Q: An arginine juts from a loop of the target, a TniQ family protein from Actinomycetes, with both a glutamate and another arginine from an 87-residue minibinder nearby.

The target is: MWPSVPGPLRVRPLPREATASYLTRLAATYRLTPAQLLDGHGITVTGTEHTPPAAEIRLNAEAARRLSGFTRIPLTHLTRALPHLRPPAPSSANTGAHGTPTAHWHALEPALQPLPACTACTIRRSPHTAAPAWIHPPPGLPRNMICTRHQQASSDPRHTAPLDIRPVPELTQAHLHARRRRTPTSLSWASTITTRWYDHQQHVHERWHTRLHRLTATNPHLASGSASPALTCRELITYPETLTLATALDRLPPNPLTRTHQTAFLHQLADRLQLPRLAPADHDLLWKRLTTH

The starting binder is: MEKYITIEEAFEIANKAYEKAKEKGIDPYVAFQFMAIFRQIIEEHKKKNGNKKIISKDDLIEEINEYKDEIDEDVLKIFFKELKEFK

How do they meet?

A: That loop residue is Arg31. The binder's first helix reaches it and the target's Gln36 and Asp39, while the second covers a largely nonpolar surface including Pro8, Leu9, Tyr30 and Phe70. All structures and binding effects here are computed, not measured.

Q: Is binding to the target worse or better with Q33E?

A: Worse, by prediction. Gln33, in the binder's second helix, only grazes the target's Val5, and the glutamate variant cannot be placed reliably. A charge may be unwelcome beside that nonpolar side chain.

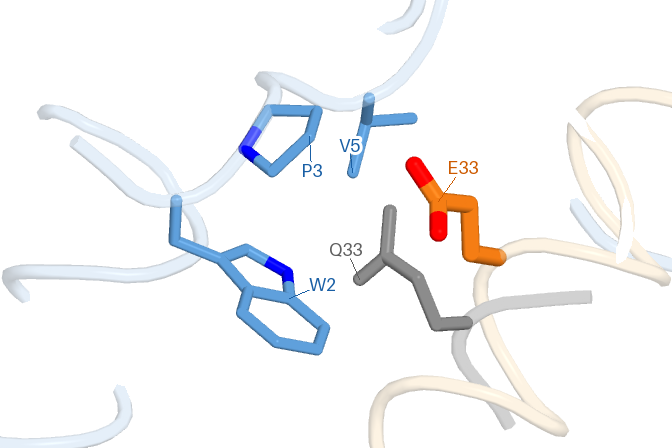
Q33E near the target's Trp2, Pro3 and Val5, with the old side chain gray, the new one orange and target residues blue. The close-ups each come from a single predicted structure, whose polar contacts are dashed; the text follows the consensus of the predictions, so the two can differ.

Q: Would F11N tighten or loosen the grip on the target?

A: Loosen it, as modelled. Phe11, in the first helix, lies against the target's Arg31; with asparagine, the binder's position is uncertain. A small amide probably cannot replace the broad face a ring offers arginine.

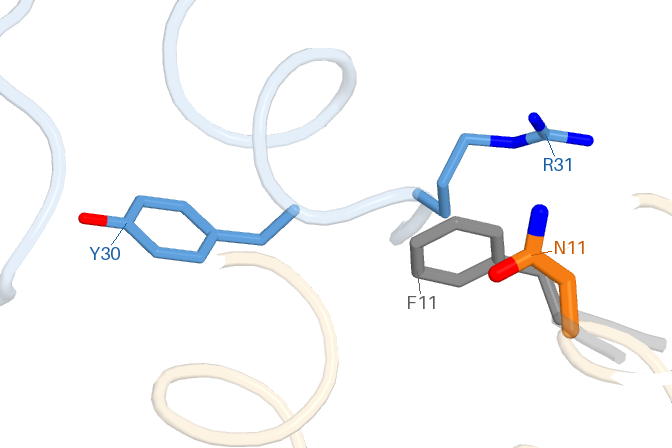
F11N beside the target's Tyr30 and Arg31.

Q: Does R39Q damage binding?

A: It does; predicted binding suffers. From the second helix, Arg39 rests on the target's Leu9 and Tyr30 and hydrogen-bonds to the backbone of Thr29 and His128. Glutamine removes a positive charge near the target's Arg31 but yields no dependable arrangement, suggesting that arginine's reach and bonding outweigh the repulsion.

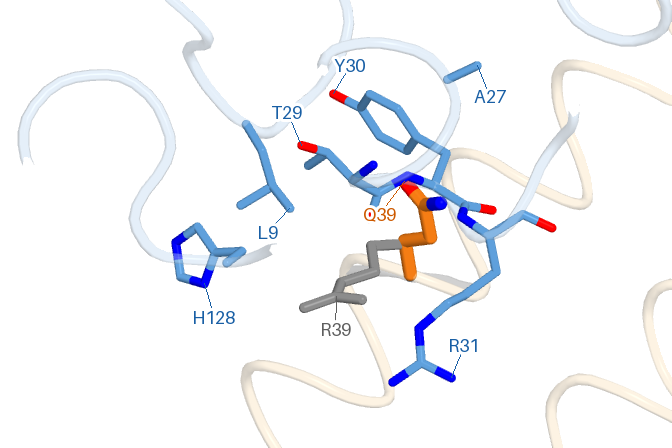
R39Q overlaid on the earlier pose, with the target's Leu9, Thr29, Tyr30, Arg31 and His128.

Q: If we introduce E43N, should we expect the binder to improve?

A: No, expect a decline. Glu43, further along the second helix, touches the target's Leu9 and hydrogen-bonds to His128. The variant's placement is unclear, but asparagine may be too short to do the same.

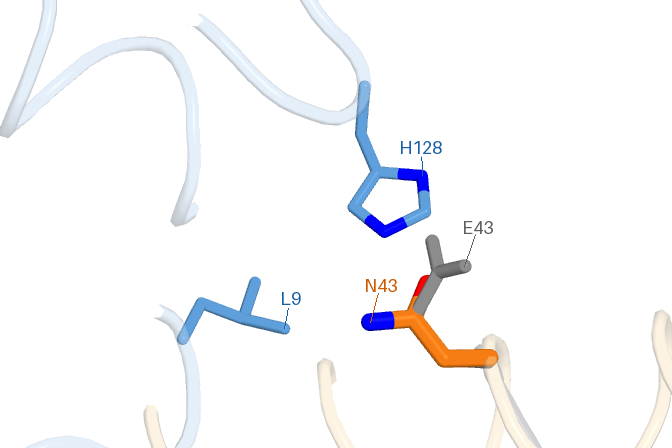
E43N with the target's Leu9 and His128.

Q: Is binding worse or better with E8W?

A: Worse, the predictions say. Glu8, in the first helix, forms a salt bridge with the target's Arg31. Tryptophan leaves the docking unresolved, plausibly because it trades the complementary charge for bulk.

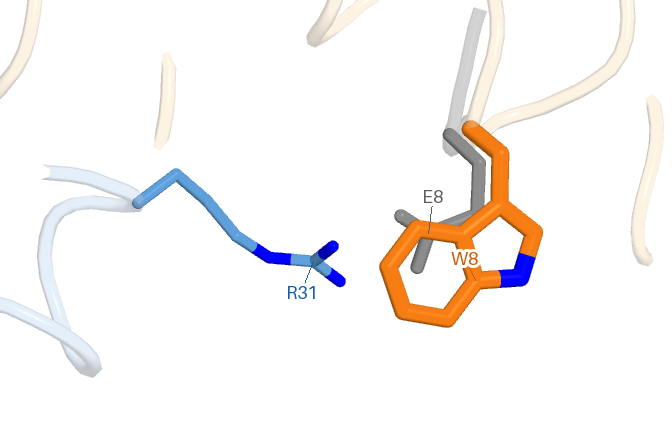
E8W beside the target's Arg31.

Q: Would M35Y tighten or loosen the grip?

A: It is predicted to loosen it. Met35, in the second helix, nestles against the target's Leu32, and no trustworthy fit emerges with tyrosine. A rigid ring may not settle where a flexible chain can.

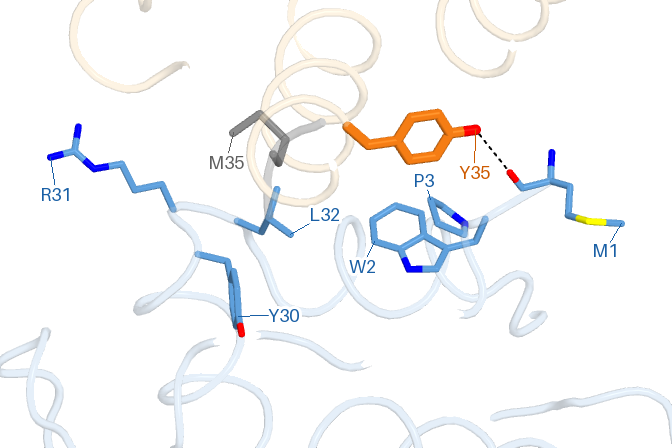
M35Y amid target residues including Trp2, Tyr30, Arg31 and Leu32.

Q: Assess whether E8D damages binding.

A: It doesn't; computed binding improves, and this variant replaces the starting design as the running best. Asp8 keeps the salt bridge to the target's Arg31, so the contacts alone don't explain the gain. Perhaps the shorter chain gives up less freedom when it pairs.

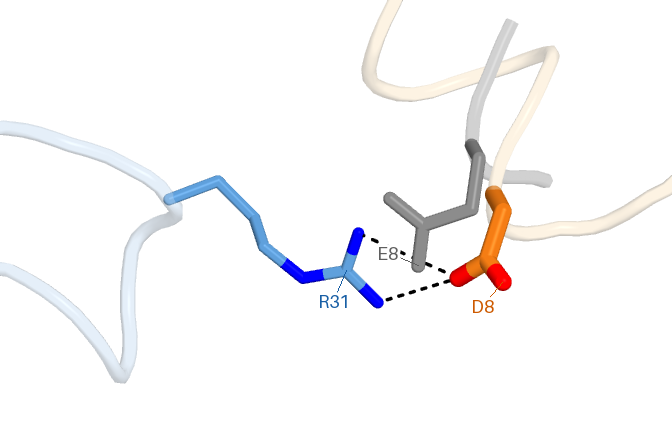
E8D beside the target's Arg31.

Q: With Asp8 in place, should we expect E43N to improve the binder?

A: No, expect a decline here too. Glu43 lies against the target's Leu9 and His128, hydrogen-bonding to the latter. Asn43 still touches His128 but loses both the bond and Leu9, which suggests a need for glutamate's length, its charge or both.

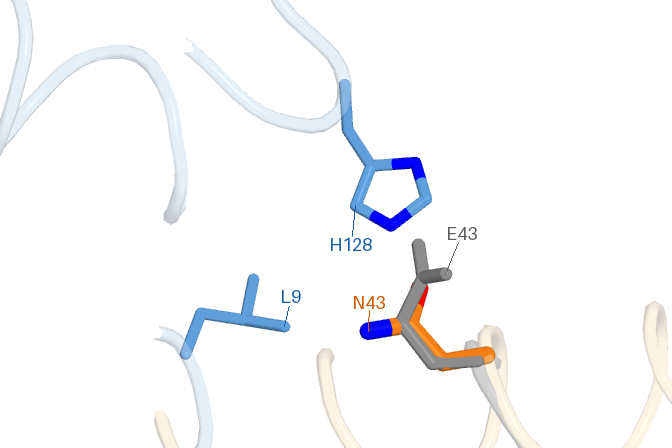
E43N in the Asp8 binder, with the target's Leu9 and His128.

Q: Is binding worse or better with N15M?

A: Far better, by prediction, and Met15 joins Asp8 in the running best. Asn15, in the first helix, hydrogen-bonds to the backbone of the target's Arg31. Methionine merely brushes Arg31, Leu32 and Gln36, and the binder's Glu19 loses its hydrogen bond to Gln36. These contacts don't account for so large a gain, though a nonpolar chain may be easier to shield from water than an amide.

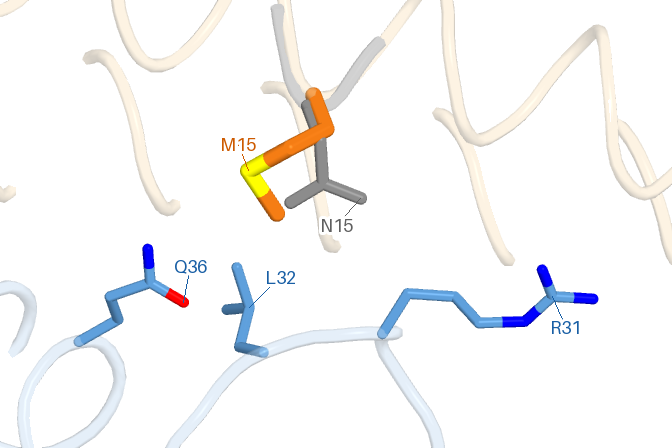
N15M near the target's Arg31, Leu32 and Gln36.

Q: Would Q33S/M35Q tighten or loosen the grip?

A: Loosen it greatly, as modelled. In the running best, Gln33 skims the target's Val5 and Met35 leans on its Leu32; the variant has no clear binding position. Putting a polar group against leucine could be costly, but either mutation might be responsible.

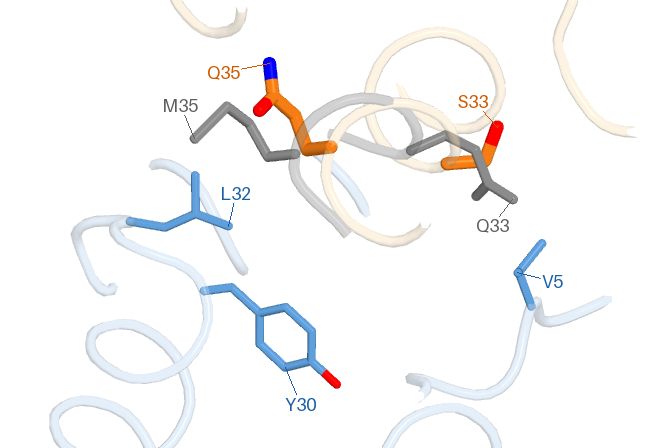
Q33S/M35Q with the target's Val5, Tyr30 and Leu32.

Q: Does Y18F damage binding?

A: It does; predicted binding suffers badly. Tyr18, in the first helix, sits against the target's Gln36, and without its hydroxyl the complex is poorly defined. Tyr18 hydrogen-bonds to that residue's backbone in the starting design but not in the running best, so a polar role is only a guess.

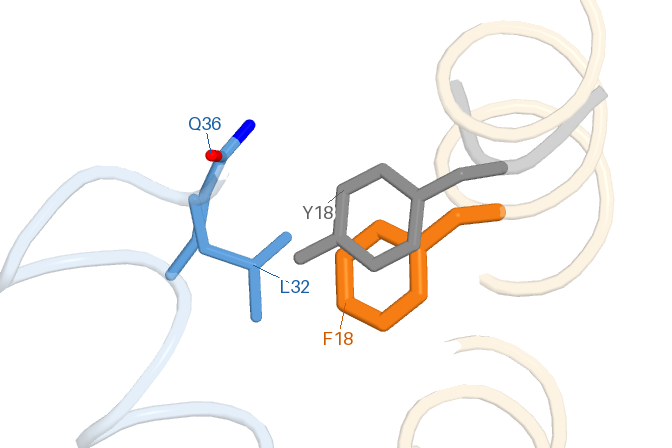
Y18F beside the target's Leu32 and Gln36.

Q: If we introduce Y18A/F32H, should we expect improvement?

A: No, expect a steep decline. Alanine removes the ring that meets the target's Gln36, while the more polar histidine replaces Phe32, which presses from the second helix onto the target's Leu32, Leu37, Gly40, His41 and Phe70. The variant finds no convincing fit. Both mutations could weaken packing, and their effects cannot be separated.

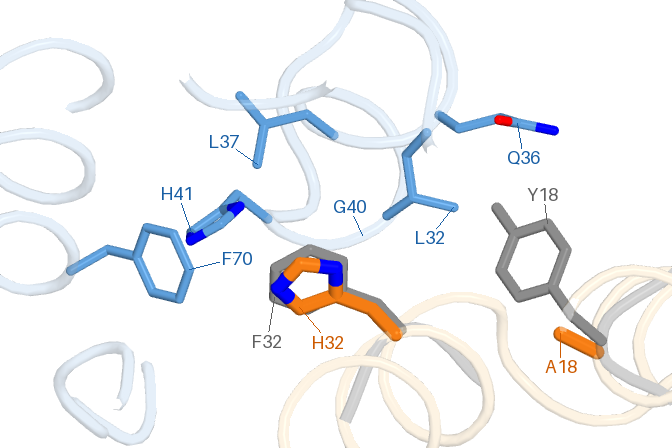
Y18A/F32H overlaid on the earlier pose, with the target's Leu32, Gln36, Leu37, Gly40, His41 and Phe70.

Q: Is binding worse or better with Q33F?

A: Far worse, as computed. Phenylalanine makes fuller contact with the target's Val5 than glutamine does, so the contacts leave this loss unexplained. Since glutamate also fares poorly, the position may prefer a neutral, polar side chain.

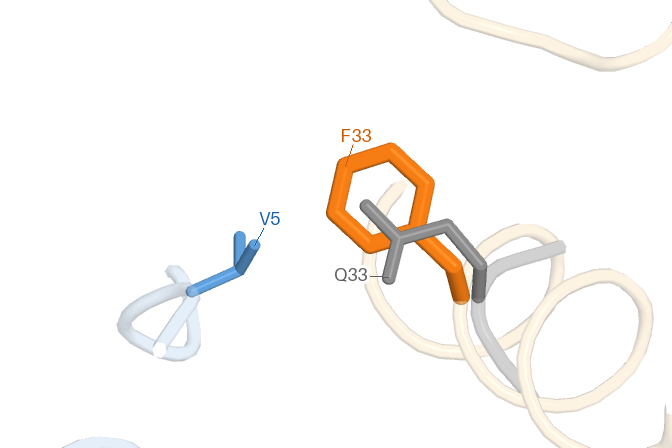
Q33F beside the target's Val5.

Q: Would F32L/A36V tighten or loosen the grip?

A: Tighten it, the predictions say, and both mutations are kept. The binder's new Leu32 retains the target's Gly40 and His41 but gives up its Leu32, Leu37 and Phe70. One helical turn along, Ala36 meets only the target's Tyr30, whereas Val36 also reaches Pro8 and Phe70. Redistributing nonpolar bulk may suit this surface, though neither mutation can be credited alone.

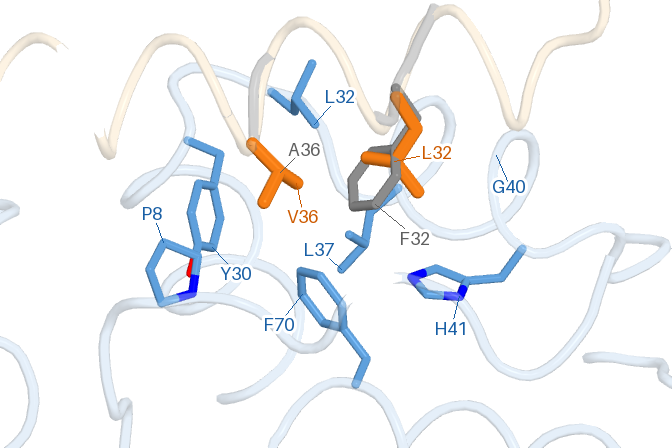
F32L/A36V with target residues including Pro8, Tyr30, Gly40, His41 and Phe70.

Q: Which design is best overall?

A: The one carrying E8D/N15M/F32L/A36V. It is predicted to bind far better than the start, with a confidently modelled interface.

Its sequence is: MEKYITIDEAFEIAMKAYEKAKEKGIDPYVALQFMVIFRQIIEEHKKKNGNKKIISKDDLIEEINEYKDEIDEDVLKIFFKELKEFK

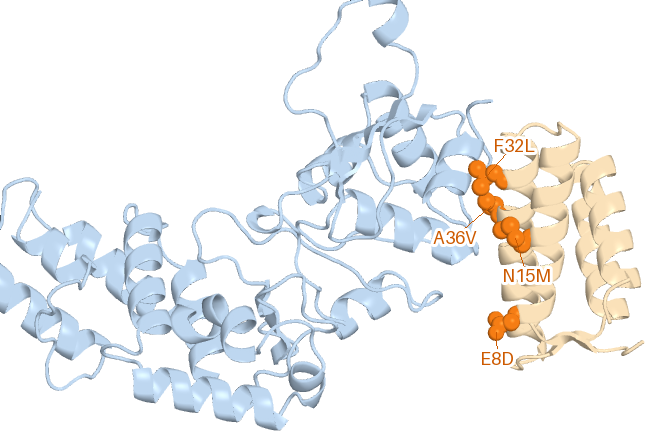
The whole final complex, with the target pale blue, the binder pale orange and side chains that differ from the start as orange spheres.

Q: What does this target want from a binder?

A: On the binder's first helix, the predictions favor a short acid at position 8 and an aromatic ring at 11, both facing the target's Arg31. They prefer methionine to asparagine at 15, and tyrosine at 18 against the target's Leu32 and Gln36. The binder's Lys22 pairs with the target's Asp39, though no variant tests it.

On the second helix, they favor aliphatic side chains: leucine at 32 together with valine at 36, and flexible methionine at 35. Glutamine is preferred at 33, and the long, charged Arg39 and Glu43 supply packing and hydrogen bonds around the target's Leu9, Thr29 and His128.

They disfavor swapping residues 11, 39 or 43 for smaller amides, placing the aromatic rings tried at 8, 33 or 35, putting an acid at 33, and removing Tyr18's hydroxyl.